User: The target is a MarR family winged helix-turn-helix transcriptional regulator from Ancylobacter.

Target sequence: MKDGFDKKIGQRLHHVARLQRALAARRLQDVGLFPGQETVLKLLCESDGRTMSELAAALKVRPPTASKTVGRLSAQGLLVRRASEGDARLVRVHLTEEGRHRAEAIDAISDSIEDTMTAGLDGKDRRRFRKMLRKIDRNLSAQLGAATTEADEDAEDAAEEETA

Starting minibinder: GESEEDLLDTFEEALMMLRQADDDELFEIFLPYAIMFLKQELGLDDETAAEIKDLLRAYWYPNLDIEEAQRRFMEIMRDFRRRNGLDR

The predicted pose of the binder on its target:
């Protein structure tokens, strides 16, 4: 009898989510990033020229700590600090070209992990599994009063079926 | 040499990495990365890194408060710097 293996869907979901995060951390290290540092690059990709206070809030650290993180990423050539035009006391942080390339590598890690996770699942299996997860999402979101992540599910399923 | 304030900010960076974990198993997976970071950034020897690893576990499992963890981190760093002629 296998010890510790729980058949509840919720516990399996927690376990695989943990494995996904562990693999992501390993892959981030392969591109020179420690856990949490990718948040800075992703935030700047979304909206460049952030203040140190904004970055500190996103990292949930004090501004001096965020400044050290920015300094380390800047030393890697990924970020630059610039004084704001019109207010030299306000420093904004920008991605370099290399920083944008590193952000693309982070996205590629996400894609690679998705491929690893879904290996052995054909297009029909993936579509069915996604539908099951959306139903679970709706059930839990309703209890919490939260919005679901319901996009056009039929369009997404059809596109994946064509590539299967 | 880094100032004490700089050392504590670096320690907080390591704690930020560990806060990405939401359970004990993920913490144990992230802990080597936090230690690798601290070794690289502070030039630690293996003995000092092992002491900090034990401290980070004490912070996580018996749930030391942050101020106690910072105080013990600074004690470890002062000893390391003294042993290596880096105090100041």
């Amino acid at each position: 009898m296998k010890d510790g293996f729980d058949k509840k869907i919720g516990q399996r979901l927690h376990h695989v989510a943990r494995l996904q995060r562990a693999l992501a951390a390993r892959r981030l290290q392969d591109v020179g990033l420690f856990p949490g540092q990718e948040t800075v690059l992703k935030l700047l990709c979304e909206s460049d020229g952030r203040t140190m206070s904004e970055l500190a809030a996103a990292l949930k650290v004090r501004p001096p700590t965020a400044s050290k993180t920015v300094g380390r990423l800047s030393a890697q050539g990924l970020l630059v600090r610039r004084a704001s035009e019109g207010d030299a006391r306000l420093v904004r942080v920008h991605l370099t070209e290399e920083g944008r390339h590193r952000a693309e590598a982070i996205d590629a890690i996400s894609d690679s992990i998705e491929d690893t996770m879904t290996a052995g699942l054909d297009g029909k299996d993936r579509r069915r599994f996604r539908k099951m997860l959306r139903k679970i999402d709706r059930n839990l979101s309703a209890q919490l009063g939260a919005a679901t992540t319901e996009a056009d599910e039929d369009a997404e399923d059809a596109a994946e079926e064509e590539t299967a | 040499g880094e100032s004490e304030e700089d050392l504590l900010d670096t320690f907080e960076e390591a704690l930020m990495m560990l806060r990405q974990a939401d359970d004990d198993e993920l913490f144990e997976i992230f802990l080597p990365y936090a230690i690798m970071f601290l070794k690289q950034e502070l030039g630690l020897d293996d003995e000092t890194a092992a002491e900090i690893k034990d401290l980070l576990r004490a912070y996580w499992y018996p749930n030391l408060d942050i101020e106690e963890a910072q105080r013990r981190f600074m004690e470890i760093m002062r000893d390391f710097r003294r042993r290596n002629g880096l105090d100041r």

Reply: All structures and outcomes here are computed, with the effect of each substitution inferred from a prediction of the interface and never measured.

User: I need a binder at least as good as the starting design. Is D9K predicted to clear that bar?

Reply: No, it is predicted to fall short. The binder's Asp9, in helix 1, rests against the target's Pro64 and Lys68 and hydrogen bonds to Thr65. Lysine keeps the packing but loses that bond, while the binder's Glu12 gains one to the backbone of the target's Arg62. A likely cost is the new positive charge beside a surface that already carries Lys68 and Arg62. The starting design remains the current lead.

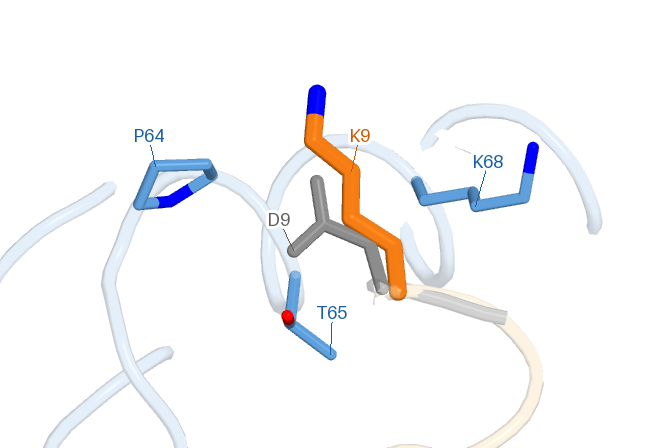
D9K near the target's Pro64, Thr65 and Lys68, with the old side chain in gray, the new one in orange and target residues in blue. These views use one predicted model apiece and draw its polar contacts as dashes; a bond that most other predictions lack is treated as absent in the text.

User: Does E13Y+D22Q retain less predicted affinity than the current lead?

Reply: Yes, far less. In the lead, the binder's Glu13 in helix 1 forms a salt bridge with the target's Arg72, lies against Lys68, and hydrogen bonds to both the side chain and backbone of Thr69. The binder's Asp22, in the loop after that helix, pairs with the target's Arg21. The mutant cannot be placed reliably on the target, so its contacts are unknown. Removing acids that face arginines is a plausible cause, but the substitutions cannot be judged separately.

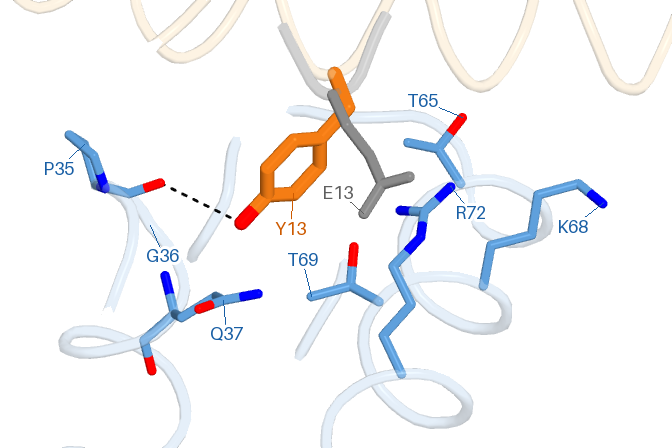
E13Y with target residues including Thr65, Lys68, Thr69 and Arg72.

User: Is D6Y expected to strengthen or weaken the complex?

Reply: The prediction is that it weakens it. The binder's Asp6, early in helix 1, only grazes the target's Lys68, whereas tyrosine lies against it. The added contact does not pay off, perhaps because a negative charge near that lysine is worth more than a ring touching it.

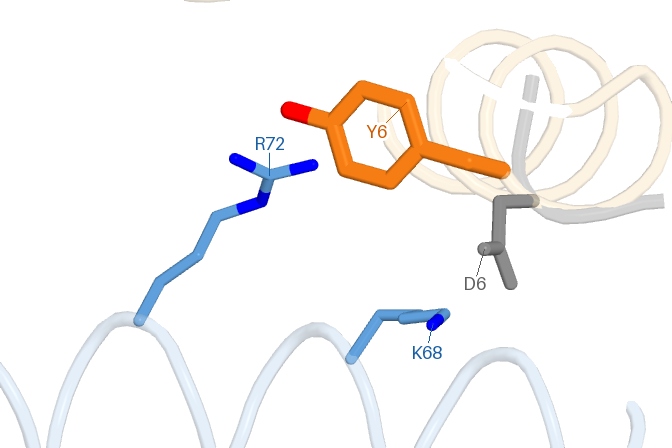
D6Y beside the target's Lys68 and Arg72.

User: Does D6Q+M17Q+D22Y at least match the current lead in the predictions?

Reply: No, it falls far short, and no dependable binding arrangement emerges. It gives up the binder's Asp6 near the target's Lys68 and the salt bridge from the binder's Asp22 to the target's Arg21. It also puts polar glutamine in place of the binder's Met17, which sits in helix 1 against the target's nonpolar Phe34 and Pro35. Any of these changes could contribute.

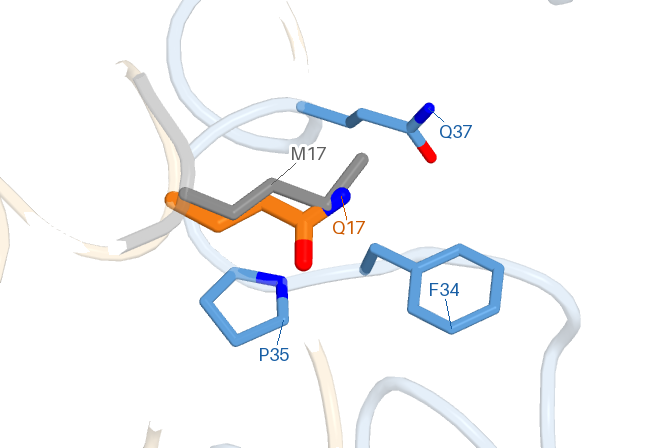
M17Q with the target's Phe34, Pro35 and Gln37.

User: Does Q20A hold less predicted affinity than the current lead?

Reply: Yes, it holds less. The binder's Gln20, at the end of helix 1, nestles against the target's loop residues Pro35 and Gly36, and its backbone hydrogen bonds to the target's Arg21. Alanine keeps the backbone bond but no longer reaches the loop. This suggests that the glutamine side chain earns its place by covering that surface.

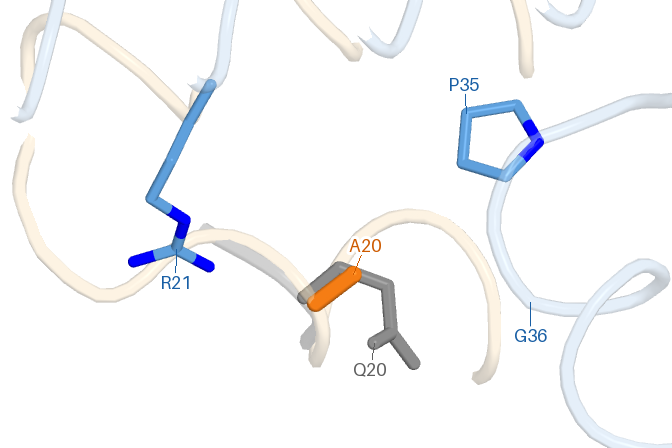
Q20A with the target's Arg21, Pro35 and Gly36.

User: Does E13D make the modelled complex stronger or weaker?

Reply: Much weaker, to the point that the binder's position becomes uncertain. Aspartate keeps the charge of the binder's Glu13 but is one methylene shorter. The likely lesson is that the carboxylate needs glutamate's reach to engage the target's Thr69 and Arg72 together. Aspartate is also less favorable within a helix. Even this conservative substitution is costly on its own.

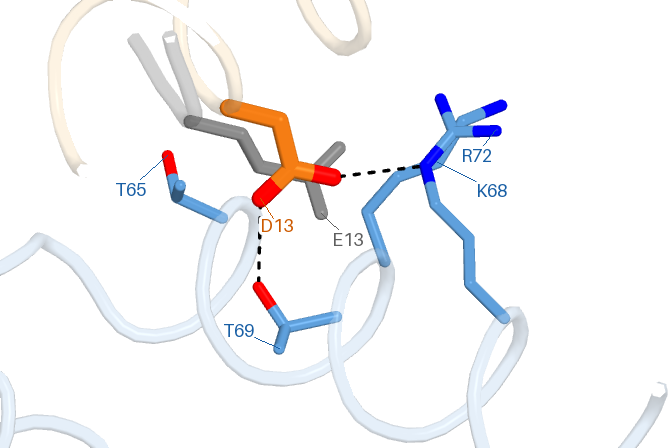
E13D with the target's Thr65, Lys68, Thr69 and Arg72.

User: Is F37M+Q40E predicted to be at least as good as the current lead?

Reply: No, it comes in below it. The binder's Phe37, in helix 2, touches the target's Phe34 and Arg72, and methionine keeps only the arginine contact. The binder's Gln40 brushes that same Phe34, while glutamate makes no lasting contact. Elsewhere, the binder's Thr10 loses its hydrogen bond to the target's Arg72, and the binder's Met17 slips off the target's Pro35. Thinner coverage of this nonpolar patch may explain the decline, though neither substitution is isolated.

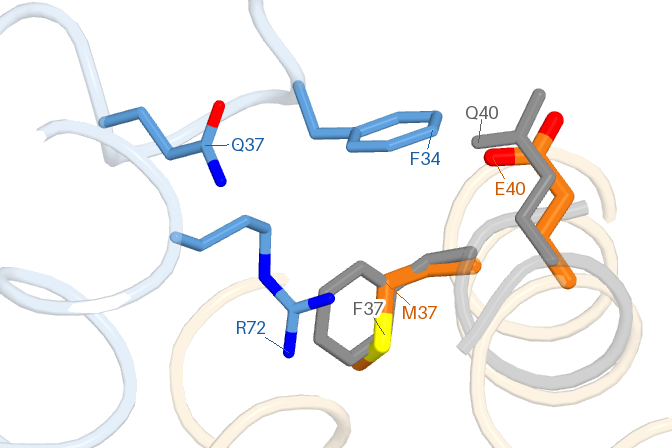
F37M+Q40E with the target's Phe34, Gln37 and Arg72.

User: Does L42Y retain less predicted affinity than the current lead?

Reply: No, it holds more, and this mutant becomes the current lead. Neither leucine nor tyrosine at binder position 42, in helix 2, touches the target consistently. The binder's Glu12 gains a hydrogen bond to the backbone of the target's Arg62, while the binder's Thr10 loses its bond to the target's Arg72 and the binder's Glu41 stops packing against that arginine. These shifts do not clearly explain the gain, which may arise indirectly through the binder's own packing.

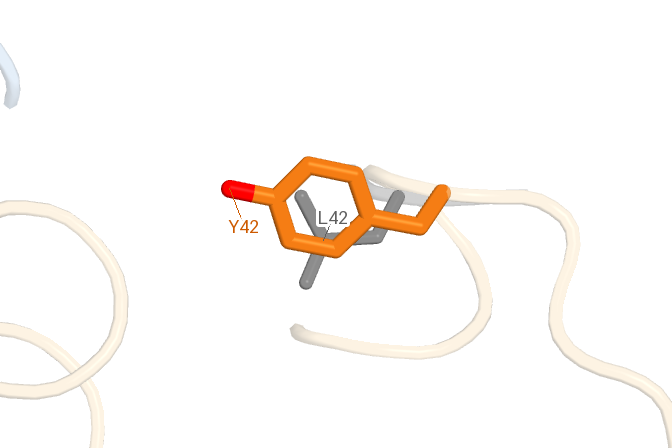
L42Y, with no target residue close enough to be drawn.

User: Is L7Y+D9A expected to strengthen or weaken the complex?

Reply: It is expected to strengthen it, so both substitutions join L42Y in the current lead. Binder position 7, in helix 1, stays clear of the target with either side chain. In the previous lead, the binder's Asp9 pairs with the target's Arg62 and touches Pro64 and Lys68. Alanine gives up the salt bridge and sits against the target's Thr65 and Lys68, while the binder's Met16 loses contact with the target's Gly36.

An acid is evidently not required at position 9, so the trouble with D9K more likely came from lysine's charge or bulk. Alanine also favors helices, but the gain cannot be assigned to either substitution alone.

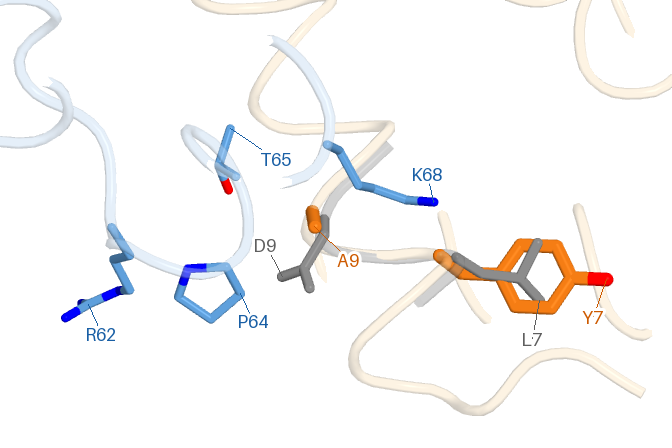
L7Y+D9A with the target's Arg62, Pro64, Thr65 and Lys68.

User: I want to keep at least that predicted affinity. Does M36Q+Y42F+E67D manage it?

Reply: No, it falls short. The binder's Met36, in helix 2, lies against the target's Phe34. Glutamine keeps that contact and adds a hydrogen bond to the target's Gln29. Binder positions 42 and 67, the latter in helix 4, stay off the target before and after. The contacts do not explain the loss, which could reflect a more polar neighbor for Phe34 or changes within the binder.

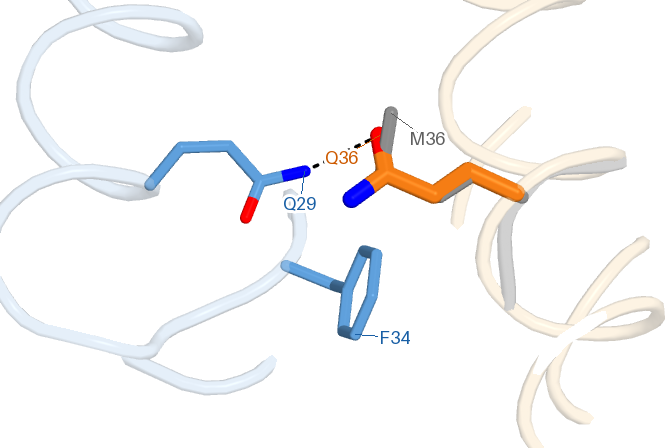
M36Q with the target's Gln29 and Phe34.

User: Is A21L predicted to have less affinity than the current lead?

Reply: Yes, much less. The binder's Ala21, in the loop between helices 1 and 2, only skims the target's Arg21, and leucine does no more. However, the neighboring binder residue Gln20 loses both its backbone bond to that arginine and its packing on the target's Pro35 and Gly36. New contacts from the binder's Glu5 to the target's Pro64, and from the binder's Thr10 to the target's Lys68, do not compensate. The larger side chain probably distorts the turn and pulls Gln20 away.

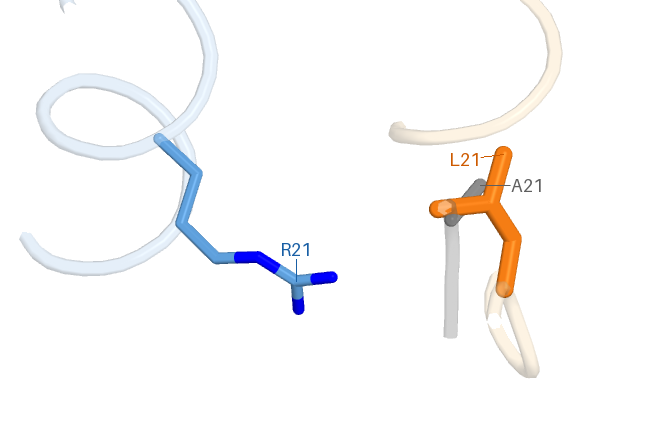
A21L beside the target's Arg21.

User: Does E25W+I29T strengthen or weaken the predicted complex?

Reply: It does neither, so the current lead stands. Both positions are in the binder's helix 2. Glu25 forms a salt bridge with the target's Arg18, which tryptophan trades for broader packing on the target's Arg18, Leu19 and Ala22. The binder's Ile29 touches the target's Arg18 and Ala22, and the smaller threonine reaches only Ala22. The binder's Asp23 also gains a hydrogen bond to the target's His14. The gains and losses appear to balance.

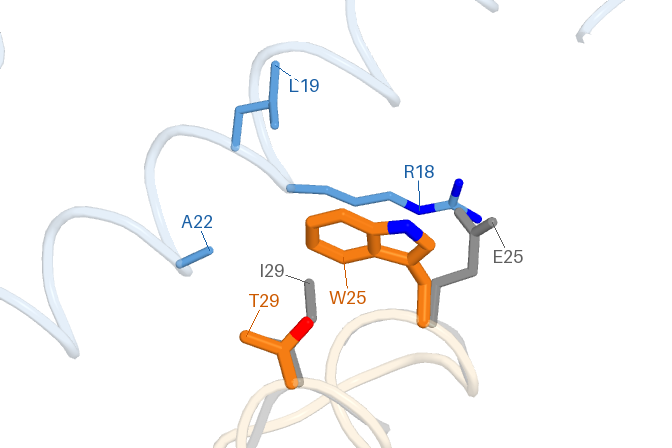
E25W+I29T with the target's Arg18, Leu19 and Ala22.

User: Is D6E predicted to be at least as good as the current lead?

Reply: Yes, it roughly matches it, but without a gain it is not carried forward. Like aspartate, glutamate at binder position 6 makes only glancing contact with the target's Lys68, and the binder's Thr10 picks up a hydrogen bond to that lysine. Taken with D6Y, this suggests that charge matters more here than exact length, in contrast to position 13.

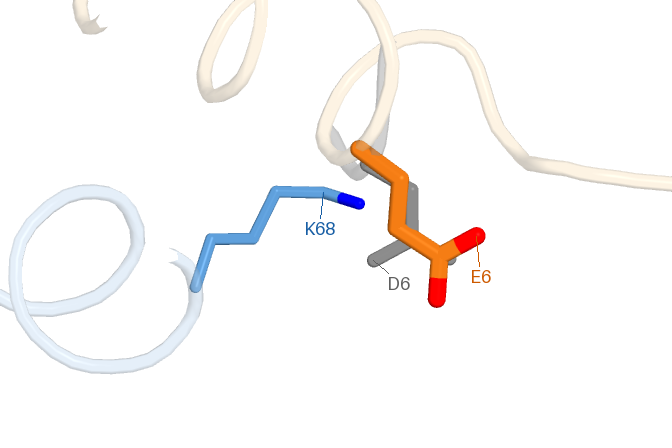
D6E beside the target's Lys68.

User: Does M16F+Q70E+M74V retain less predicted affinity than the current lead?

Reply: No, it holds more, and all three substitutions enter the current lead. The binder's Met16, in helix 1, packs against the target's Leu59 and Val61. Phenylalanine keeps these contacts and also reaches the target's Gly36. In the binder's helix 4, Gln70 has no stable contact, but Glu70 forms a salt bridge with the target's Arg62. Position 74 stays off the target as methionine or valine.

The binder's Thr10 and Asp23 gain hydrogen bonds to the target's Lys68 and His14, respectively, and the binder's Ala9 loses contact with the target's Thr65. Fuller nonpolar packing and the new charge pair are both plausible contributors, but their shares are unknown.

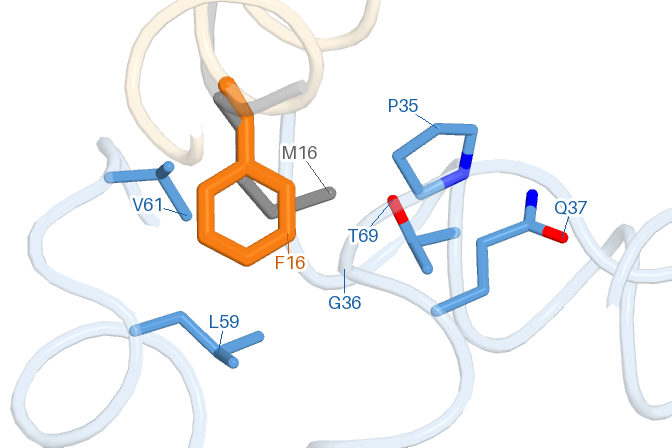
M16F with target residues including Gly36, Leu59 and Val61.

User: Is E25W on its own expected to strengthen or weaken the complex?

Reply: Neither, by the prediction, and the current lead keeps Glu25. Tryptophan again replaces the salt bridge to the target's Arg18 with packing on its Arg18, Leu19 and Ala22. The binder's Leu8 gains a backbone hydrogen bond to the target's Arg62, and the binder's Asp23 settles against the target's Arg18, while the binder's Glu70 loses its salt bridge. Position 25 seems to accept either an acid or a large ring, plausibly because arginine offers both a charge and a surface to lie against.

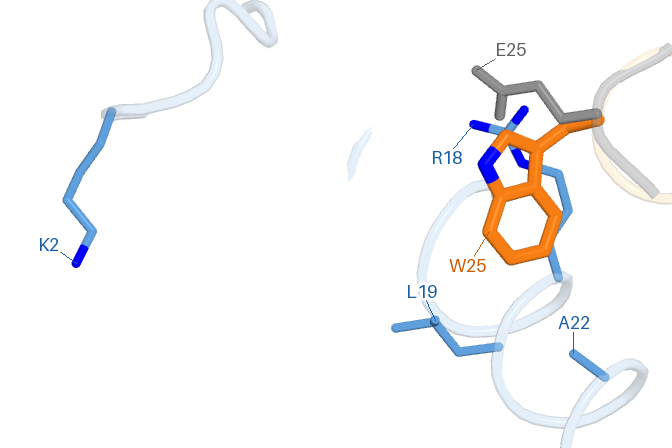
E25W with the target's Lys2, Arg18, Leu19 and Ala22.

User: Which design comes out best overall?

Reply: The one carrying L7Y+D9A+M16F+L42Y+Q70E+M74V. It is predicted to bind far better than the starting design, and its interface is modelled with confidence.

Final sequence: GESEEDYLATFEEALFMLRQADDDELFEIFLPYAIMFLKQEYGLDDETAAEIKDLLRAYWYPNLDIEEAERRFVEIMRDFRRRNGLDR

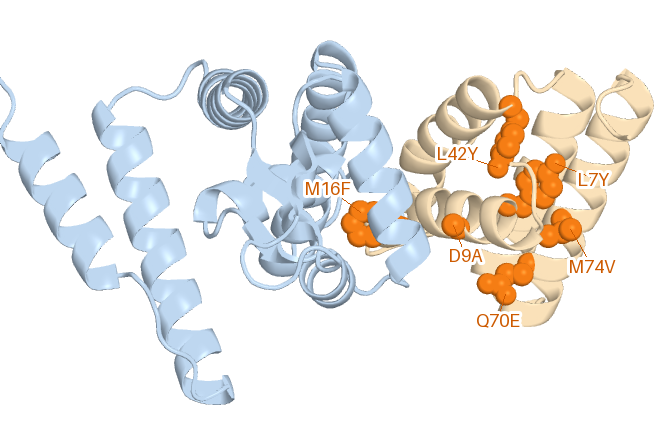
The whole final complex, with the target in pale blue, the binder in pale orange and side chains that differ from the start as orange spheres.

User: What does this target want from a binder?

Reply: The predictions favor a nonpolar center bordered by acids that meet the target's arginines. The clearest requirement is glutamate at binder position 13, reaching the target's Thr69 and Arg72. In the best design, the binder's Glu12 and Glu70 also pair with the target's Arg62, Asp22 with its Arg21, Asp23 and Glu25 with its Arg18, and Glu41 with its Arg72. Most of these pairs are not tested individually, and position 25 takes tryptophan about equally well.

In the center, the binder's Phe16 covers the target's Gly36, Leu59 and Val61. The binder's Met17, Tyr33, Met36 and Phe37 surround the target's Phe34 and Pro35, with the binder's Gln20 reaching Pro35 and Gly36. The predictions also favor a small residue at binder position 21, an acid at 6, and tyrosine at 42, whose benefit appears indirect.

They disfavor lysine at binder position 9, tyrosine at 6, shortening Glu13 or Gln20, and bulk at 21. Mutants that put smaller or more polar side chains around the target's Phe34 also fare worse, although each carries other substitutions too.